The target is a DnaB-like helicase N-terminal domain from Liberibacter. Its site poses a mixed chemical problem: greasy helical surfaces lie beside lysines, an arginine and polar groups, so a binder must cover nonpolar atoms without stranding charges or hydrogen-bonding partners. All structures and outcomes here are computed, not measured.

Target sequence: MKKIEKDFFIEFEQEILGYMLFGGDLKQISIFLKEKHFIDPIHQEMFKAILLAHDRFGKINPLIVKRIMSSDVVDSFESKTNISLSTYLANLLANTSSISTHGVNSARRVIN

Starting binder, a 72-residue minibinder: SLEKEAELLRRLREIFMPPKDEFSPEEYEEMLEIAERFIEIRIRKPGKNNEELRKLYESTLKEFKRYFSSSQ

In silico complex, binder last:
């Protein structure tokens, strides 16, 4: 019931992050999507890190994103899930549906 | 479609095959690990497997392994 609804939102969050990692239109997404809209703490941190990687380094690479992410948040995630952040990043990338406008539409649905 | 998947893999190459000297050798090894896991997951997705896609994925994986093989 509530677990099923929560899993649905998490899947949308994962799709958005995958889109962002592949260098999707970050300007369009950031107009209406903010860190606080993500339910999962690791997703909140990753969202911030992707934007910072783009703004500061001009590129979005999983290792640059990983460098930026807070070690406390990452350690908590890895301890809780028993999944390394690198494996999780690979899953986000591998589950991306498209690098076109799909991620923007998913992001709009998360807000409402 | 095959065209959309080829575009995705081209973008993946841009992400994981940056100019040399940008990352440490250990970081390049981690990038290869992530890329290999990406391909393993992608090949196994139901509804997307066909012979042409499998060949595309295998070719991409060979390219990553060649790029990241020790070449000091």
């Amino acid at each position: 019931m509530k677990k099923i609804e929560k899993d649905f939102f998490i899947e949308f969050e994962q799709e958005i992050l995958g889109y962002m990692l592949f260098g999707g239109d970050l300007k369009q997404i950031s107009i209406f999507l903010k860190e606080k809209h993500f339910i999962d703490p690791i997703h909140q941190e990753m969202f911030k890190a992707i934007l910072l990687a783009h703004d500061r380094f001009g590129k979005i690479n999983p290792l640059i994103v990983k460098r930026i992410m807070s070690s406390d948040v990452v350690d908590s995630f890895e301890s809780k899930t028993n999944i390394s952040l690198s494996t999780y990043l690979a899953n986000l990338l591998a589950n991306t549906s498209s690098i076109s406008t799909h991620g923007v539409n998913s992001a709009r649905r998360v807000i409402n | 479609s095959l065209e959309k998947e080829a575009e995705l893999l081209r973008r993946l190459r841009e992400i994981f095959m940056p100019p040399k000297d940008e990352f440490s050798p250990e970081e390049y090894e981690e990038m290869l690990e992530i890329a290999e896991r990406f391909i393993e997951i992608r090949i196994r997705k139901p509804g997307k497997n066909n012979e042409e896609l499998r060949k595309l994925y295998e070719s991409t994986l060979k390219e990553f392994k060649r790029y990241f093989s020790s070449s000091q």

Each step changes the baseline, the best binder so far, and is judged against it. Changes carry forward only when they rank higher.

## Step 1: Position 23

Binder loop residue F23 rests against target I64 and R67. What follows from changing F to A at position 23?

Prediction: The ranking is essentially level, so the baseline stays. Alanine only grazes target L63 and R67, and nearby contacts shuffle. The ring appears dispensable here.

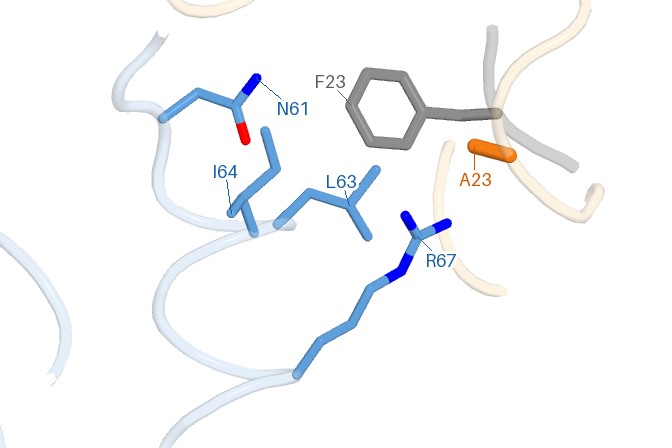
F to A at position 23 near target L63, I64 and R67, with the old side chain gray, the new one orange and target residues blue. Here and below, any dashes link polar atoms that lie close in one sampled model; the text goes by what most predictions agree on, which may be fewer bonds.

## Step 2: Position 27

In the binder's second helix, E27 touches target L63 and forms a salt bridge with R67. How does E to K at position 27 fare?

Prediction: Binding is expected to weaken sharply, and no reliable pose emerges. The likely cause is that an attraction to the positive arginine becomes a repulsion.

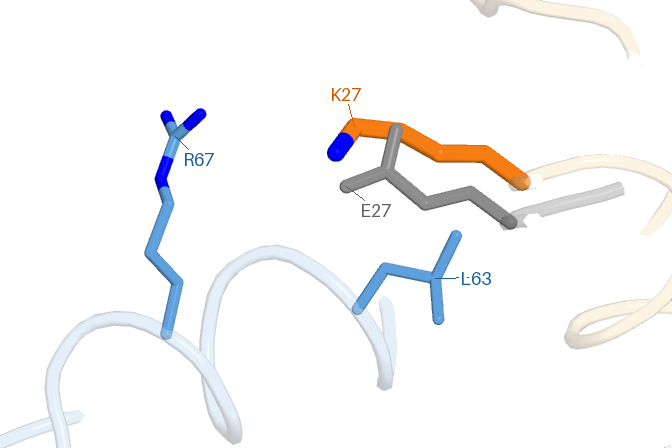
E to K at position 27, with target L63 and R67.

## Step 3: Positions 18 and 38

Binder loop residue P18 has no consistent contact, while F38 in the second helix lies on target F22, L93 and A94. What happens with P to N at position 18 and F to V at position 38?

Prediction: The pair ranks far higher and becomes the baseline. N18 meets target K59, whose salt bridge passes from binder E22 to D21. V38 sits on target A90, L93 and A94. A smaller side chain may seat the helix better, or the loop may fit better; neither change can be credited alone.

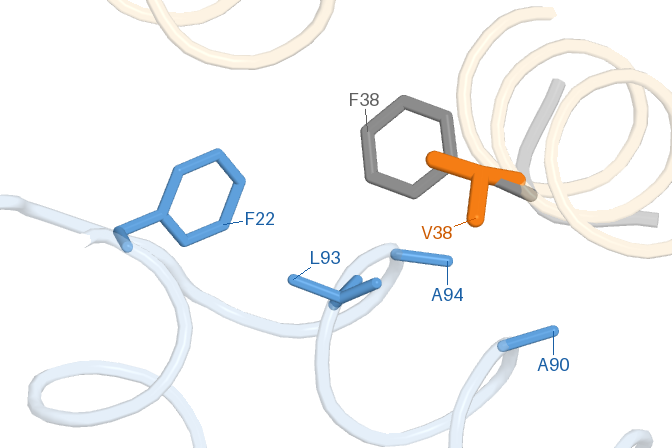
F to V at position 38, with target F22, A90, L93 and A94.

## Step 4: Positions 11 and 12

In the binder's first helix, R11 and L12 both touch target F22, and R11 also reaches I99. What comes of R to L at position 11 with L to N at position 12?

Prediction: Together they are expected to hurt badly. Both still touch F22, but position 11 loses I99. Shorter reach at 11 or a polar amide against the aromatic ring at 12 could be responsible.

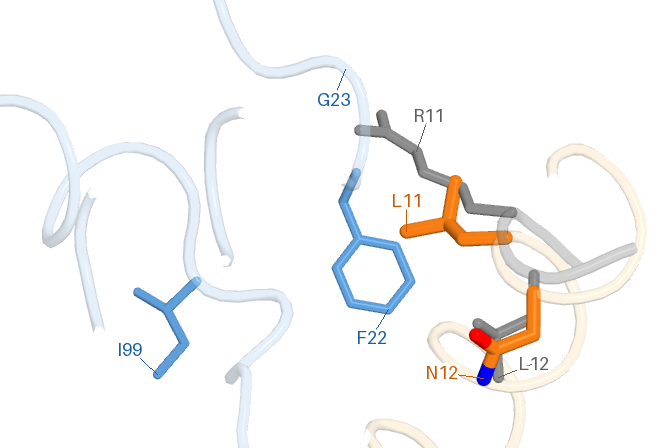
R to L at position 11 and L to N at position 12, with target F22 and I99.

## Step 5: Position 15

I15, in the binder's first helix, nestles against target F22 and P62, and its backbone hydrogen-bonds to N61. Does I to R at position 15 help or hurt?

Prediction: It ranks lower. Arginine keeps the N61 bond and adds hydrogen bonds to the backbone of target L21 and F22, but gives up the nonpolar contacts. The new bonds apparently cannot repay that loss.

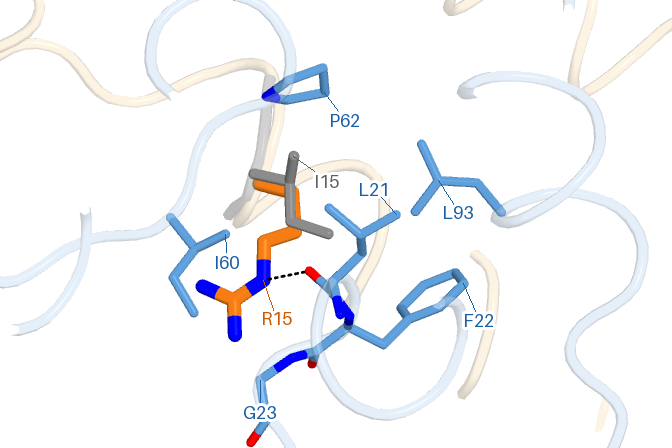
I to R at position 15, with target L21, F22 and P62.

## Step 6: Positions 27 and 42

Binder E27 pairs with target R67. Farther along the second helix, R42 touches target A94 and hydrogen-bonds to the backbone of A94 and T96. What about E to Y at position 27 and R to Y at position 42?

Prediction: This is predicted to impair binding severely. The tyrosines lean on target L63 and A94, respectively, but the salt bridge and both hydrogen bonds disappear. Either loss could matter.

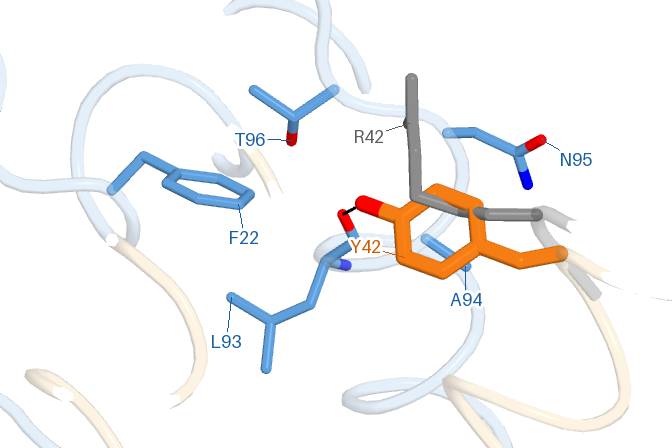
R to Y at position 42, with target A94, N95 and T96.

## Step 7: Positions 21 and 30

Binder loop residue D21 pairs with target K59. E30, in the second helix, pairs with target K66, hydrogen-bonds to S86 and touches L63. How do D to R at position 21 and E to K at position 30 fare?

Prediction: The variant ranks far lower, with no dependable pose. Both changes put positive charge where a target lysine had an acidic partner, so repulsion is plausible at either spot.

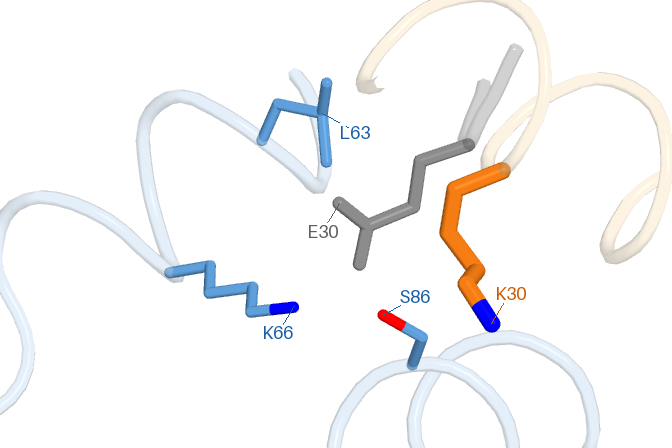
E to K at position 30, overlaid on the baseline pose, with target L63, K66 and S86.

## Step 8: Positions 16 and 37

F16 in the binder's first helix covers target P62 and L93, and R37 in the second lies along T87 and A90. What follows from F to H at position 16 and R to D at position 37?

Prediction: The pair is expected to hurt. Histidine keeps only P62, and aspartate merely brushes A90. Both are smaller than the residues they replace and probably leave surface uncovered.

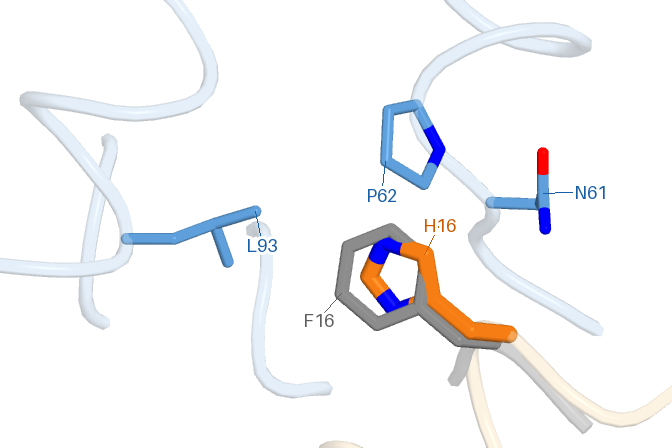
F to H at position 16, with target P62 and L93.

## Step 9: Position 27

Binder E27 still contacts target L63 and R67. How does E to K at position 27 fare on the baseline carrying N18 and V38?

Prediction: It ranks far lower, again without a trustworthy pose. The gains of step 3 do not rescue it, which supports a need for negative charge opposite R67.

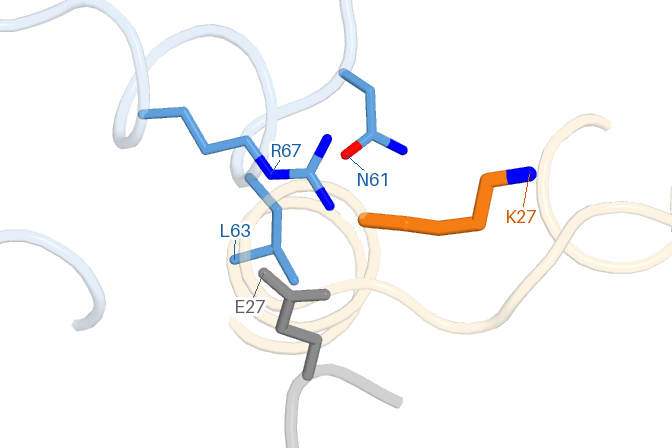
E to K at position 27, overlaid on the baseline pose, with target L63 and R67.

## Step 10: Positions 5 and 15

In the binder's first helix, E5 has no regular target contact, while I15 touches target F22 and P62. What happens with E to H at position 5 and I to V at position 15?

Prediction: Binding is predicted to weaken. H5 also stays clear of the target. V15 keeps P62 and the backbone bond to N61 but loses F22. Lost packing on that ring, seen also in step 5, is the likelier cause, though it is not isolated here.

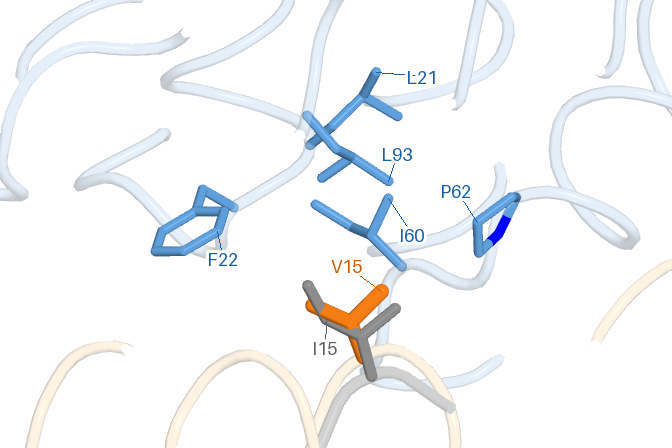
I to V at position 15, with target F22 and P62.

## Step 11: Position 41

I41, late in the binder's second helix, touches target N91 and A94. What does I to E at position 41 do?

Prediction: It makes no clear difference and is not kept. Glutamate retains A94 and loses N91. The position may be exposed enough for the charge to remain in water.

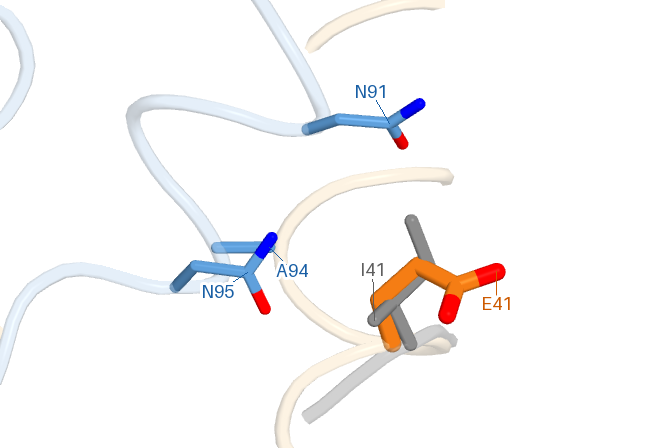
I to E at position 41, with target N91, A94 and N95.

## Step 12: Position 38

Binder V38 sits on target A90, L93 and A94. How does V to I at position 38, one added carbon, affect the design?

Prediction: It is expected to hurt greatly, and no convincing pose is found. Crowding is possible, but the larger phenylalanine was accommodated in the starting binder, so shape may matter more than size alone.

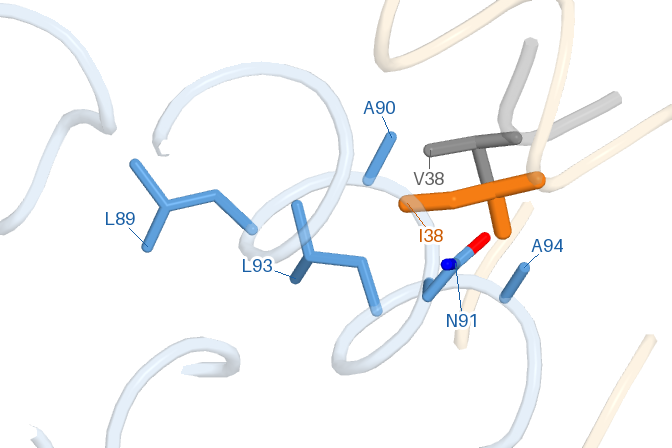
V to I at position 38, overlaid on the baseline pose, with target A90, L93 and A94.

## Step 13: Positions 12 and 37

Binder L12 touches target F22, and binder R37 lies on target T87 and A90. What comes of L to W at position 12 and R to L at position 37?

Prediction: The ranking drops steeply. W12 keeps F22 and adds target A94, while L37 keeps both neighbours. Binder D21 loses its salt bridge to target K59. The bulky tryptophan may shift the binder, but the contacts leave the size of the drop unexplained.

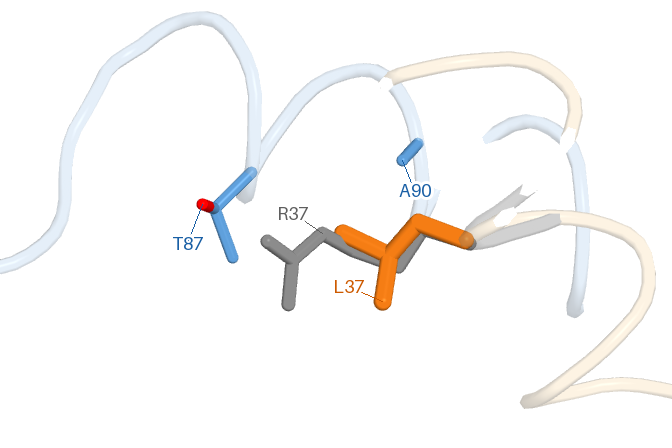
R to L at position 37, with target T87 and A90.

## Step 14: Positions 11 and 37

Binder R11 spans target F22 and I99, and binder R37 spans target T87 and A90. What about R to W at position 11 and R to H at position 37?

Prediction: This is predicted to weaken binding greatly. W11 trades I99 for target L21, and H37 loses T87. The binder's I15 hydrogen bond and D21 salt bridge also go. Rigid rings may substitute poorly for flexible arginines, though the two effects cannot be separated.

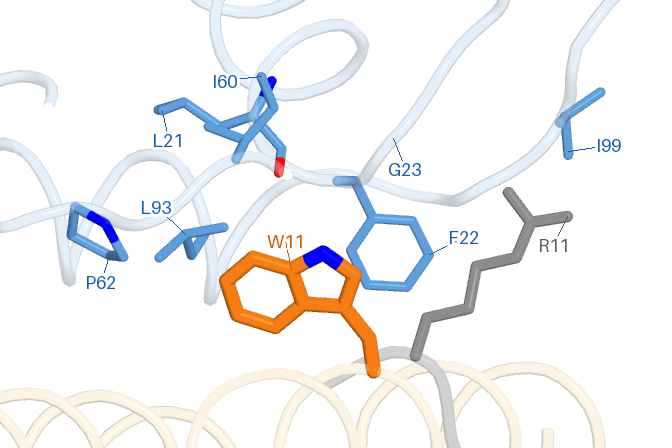
R to W at position 11, with target L21, F22 and I99.

## Step 15: Position 45

K45, in the loop after the binder's second helix, touches and hydrogen-bonds to target N95. Does K to R at position 45 matter?

Prediction: It ranks far lower and yields no credible pose, despite keeping the charge. Arginine's broader tip may fit poorly, but there are no reliable contacts to show why.

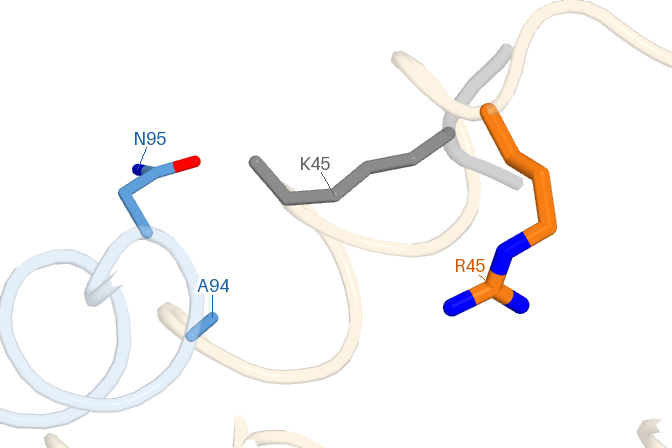
K to R at position 45, overlaid on the baseline pose, with target A94 and N95.

## Step 16: Position 20

Binder loop residue K20 only skims target K59. What follows from K to P at position 20?

Prediction: The change is predicted to improve binding and becomes the baseline. Proline settles against target F57, K59, N61 and I64. Binder N18 gains a backbone hydrogen bond to K59, and D21 switches its salt bridge to target R67 while touching F57. Proline probably stiffens the loop, and it removes a positive charge from a positive neighbourhood.

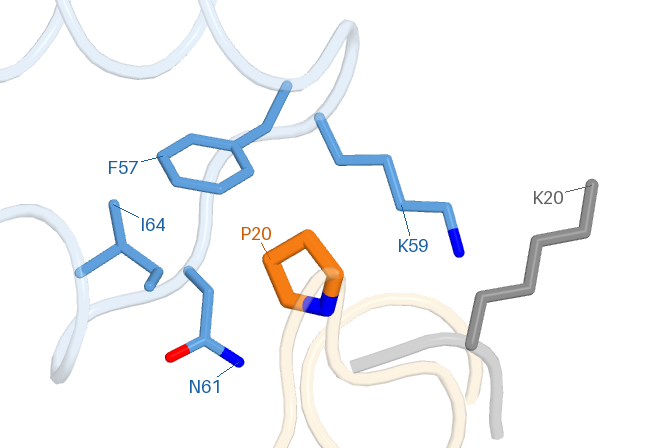
K to P at position 20, with the previous binder overlaid on the new pose, beside target F57, K59, N61 and I64.

## What this target wants

The best design carries N18, P20 and V38. It ranks far above the start, with a confidently predicted interface.

Final binder: SLEKEAELLRRLREIFMNPPDEFSPEEYEEMLEIAERVIEIRIRKPGKNNEELRKLYESTLKEFKRYFSSSQ

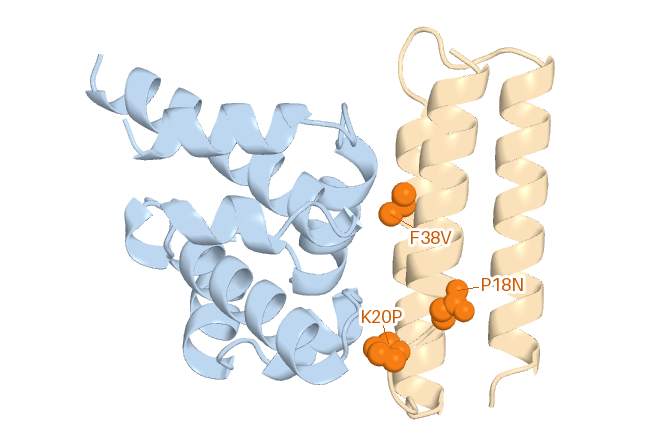
The final complex, with the target pale blue, the binder pale orange and the changed side chains as orange spheres.

The predictions favor nonpolar cover for target F22 and P62, supplied by binder L8, L12, I15, F16 and the long stem of R11. They also favor valine at 38 against target A90, L93 and A94, in combination with N18, and proline at 20 against target F57 and I64.

Around that core, they favor acids at binder positions 21, 27 and 30, facing target K66 and R67, with R42 and K45 hydrogen-bonding to the target's A94 to T96 stretch. The evidence is most direct for E27 and K45, since positions 21, 30 and 42 change only in pairs. Positions 23 and 41 tolerate the substitutions tried.

The predictions argue against positive charge opposite the target's basic residues, and against giving up packing on F22 at position 15. Even conservative swaps, such as isoleucine at 38 or arginine at 45, can be costly.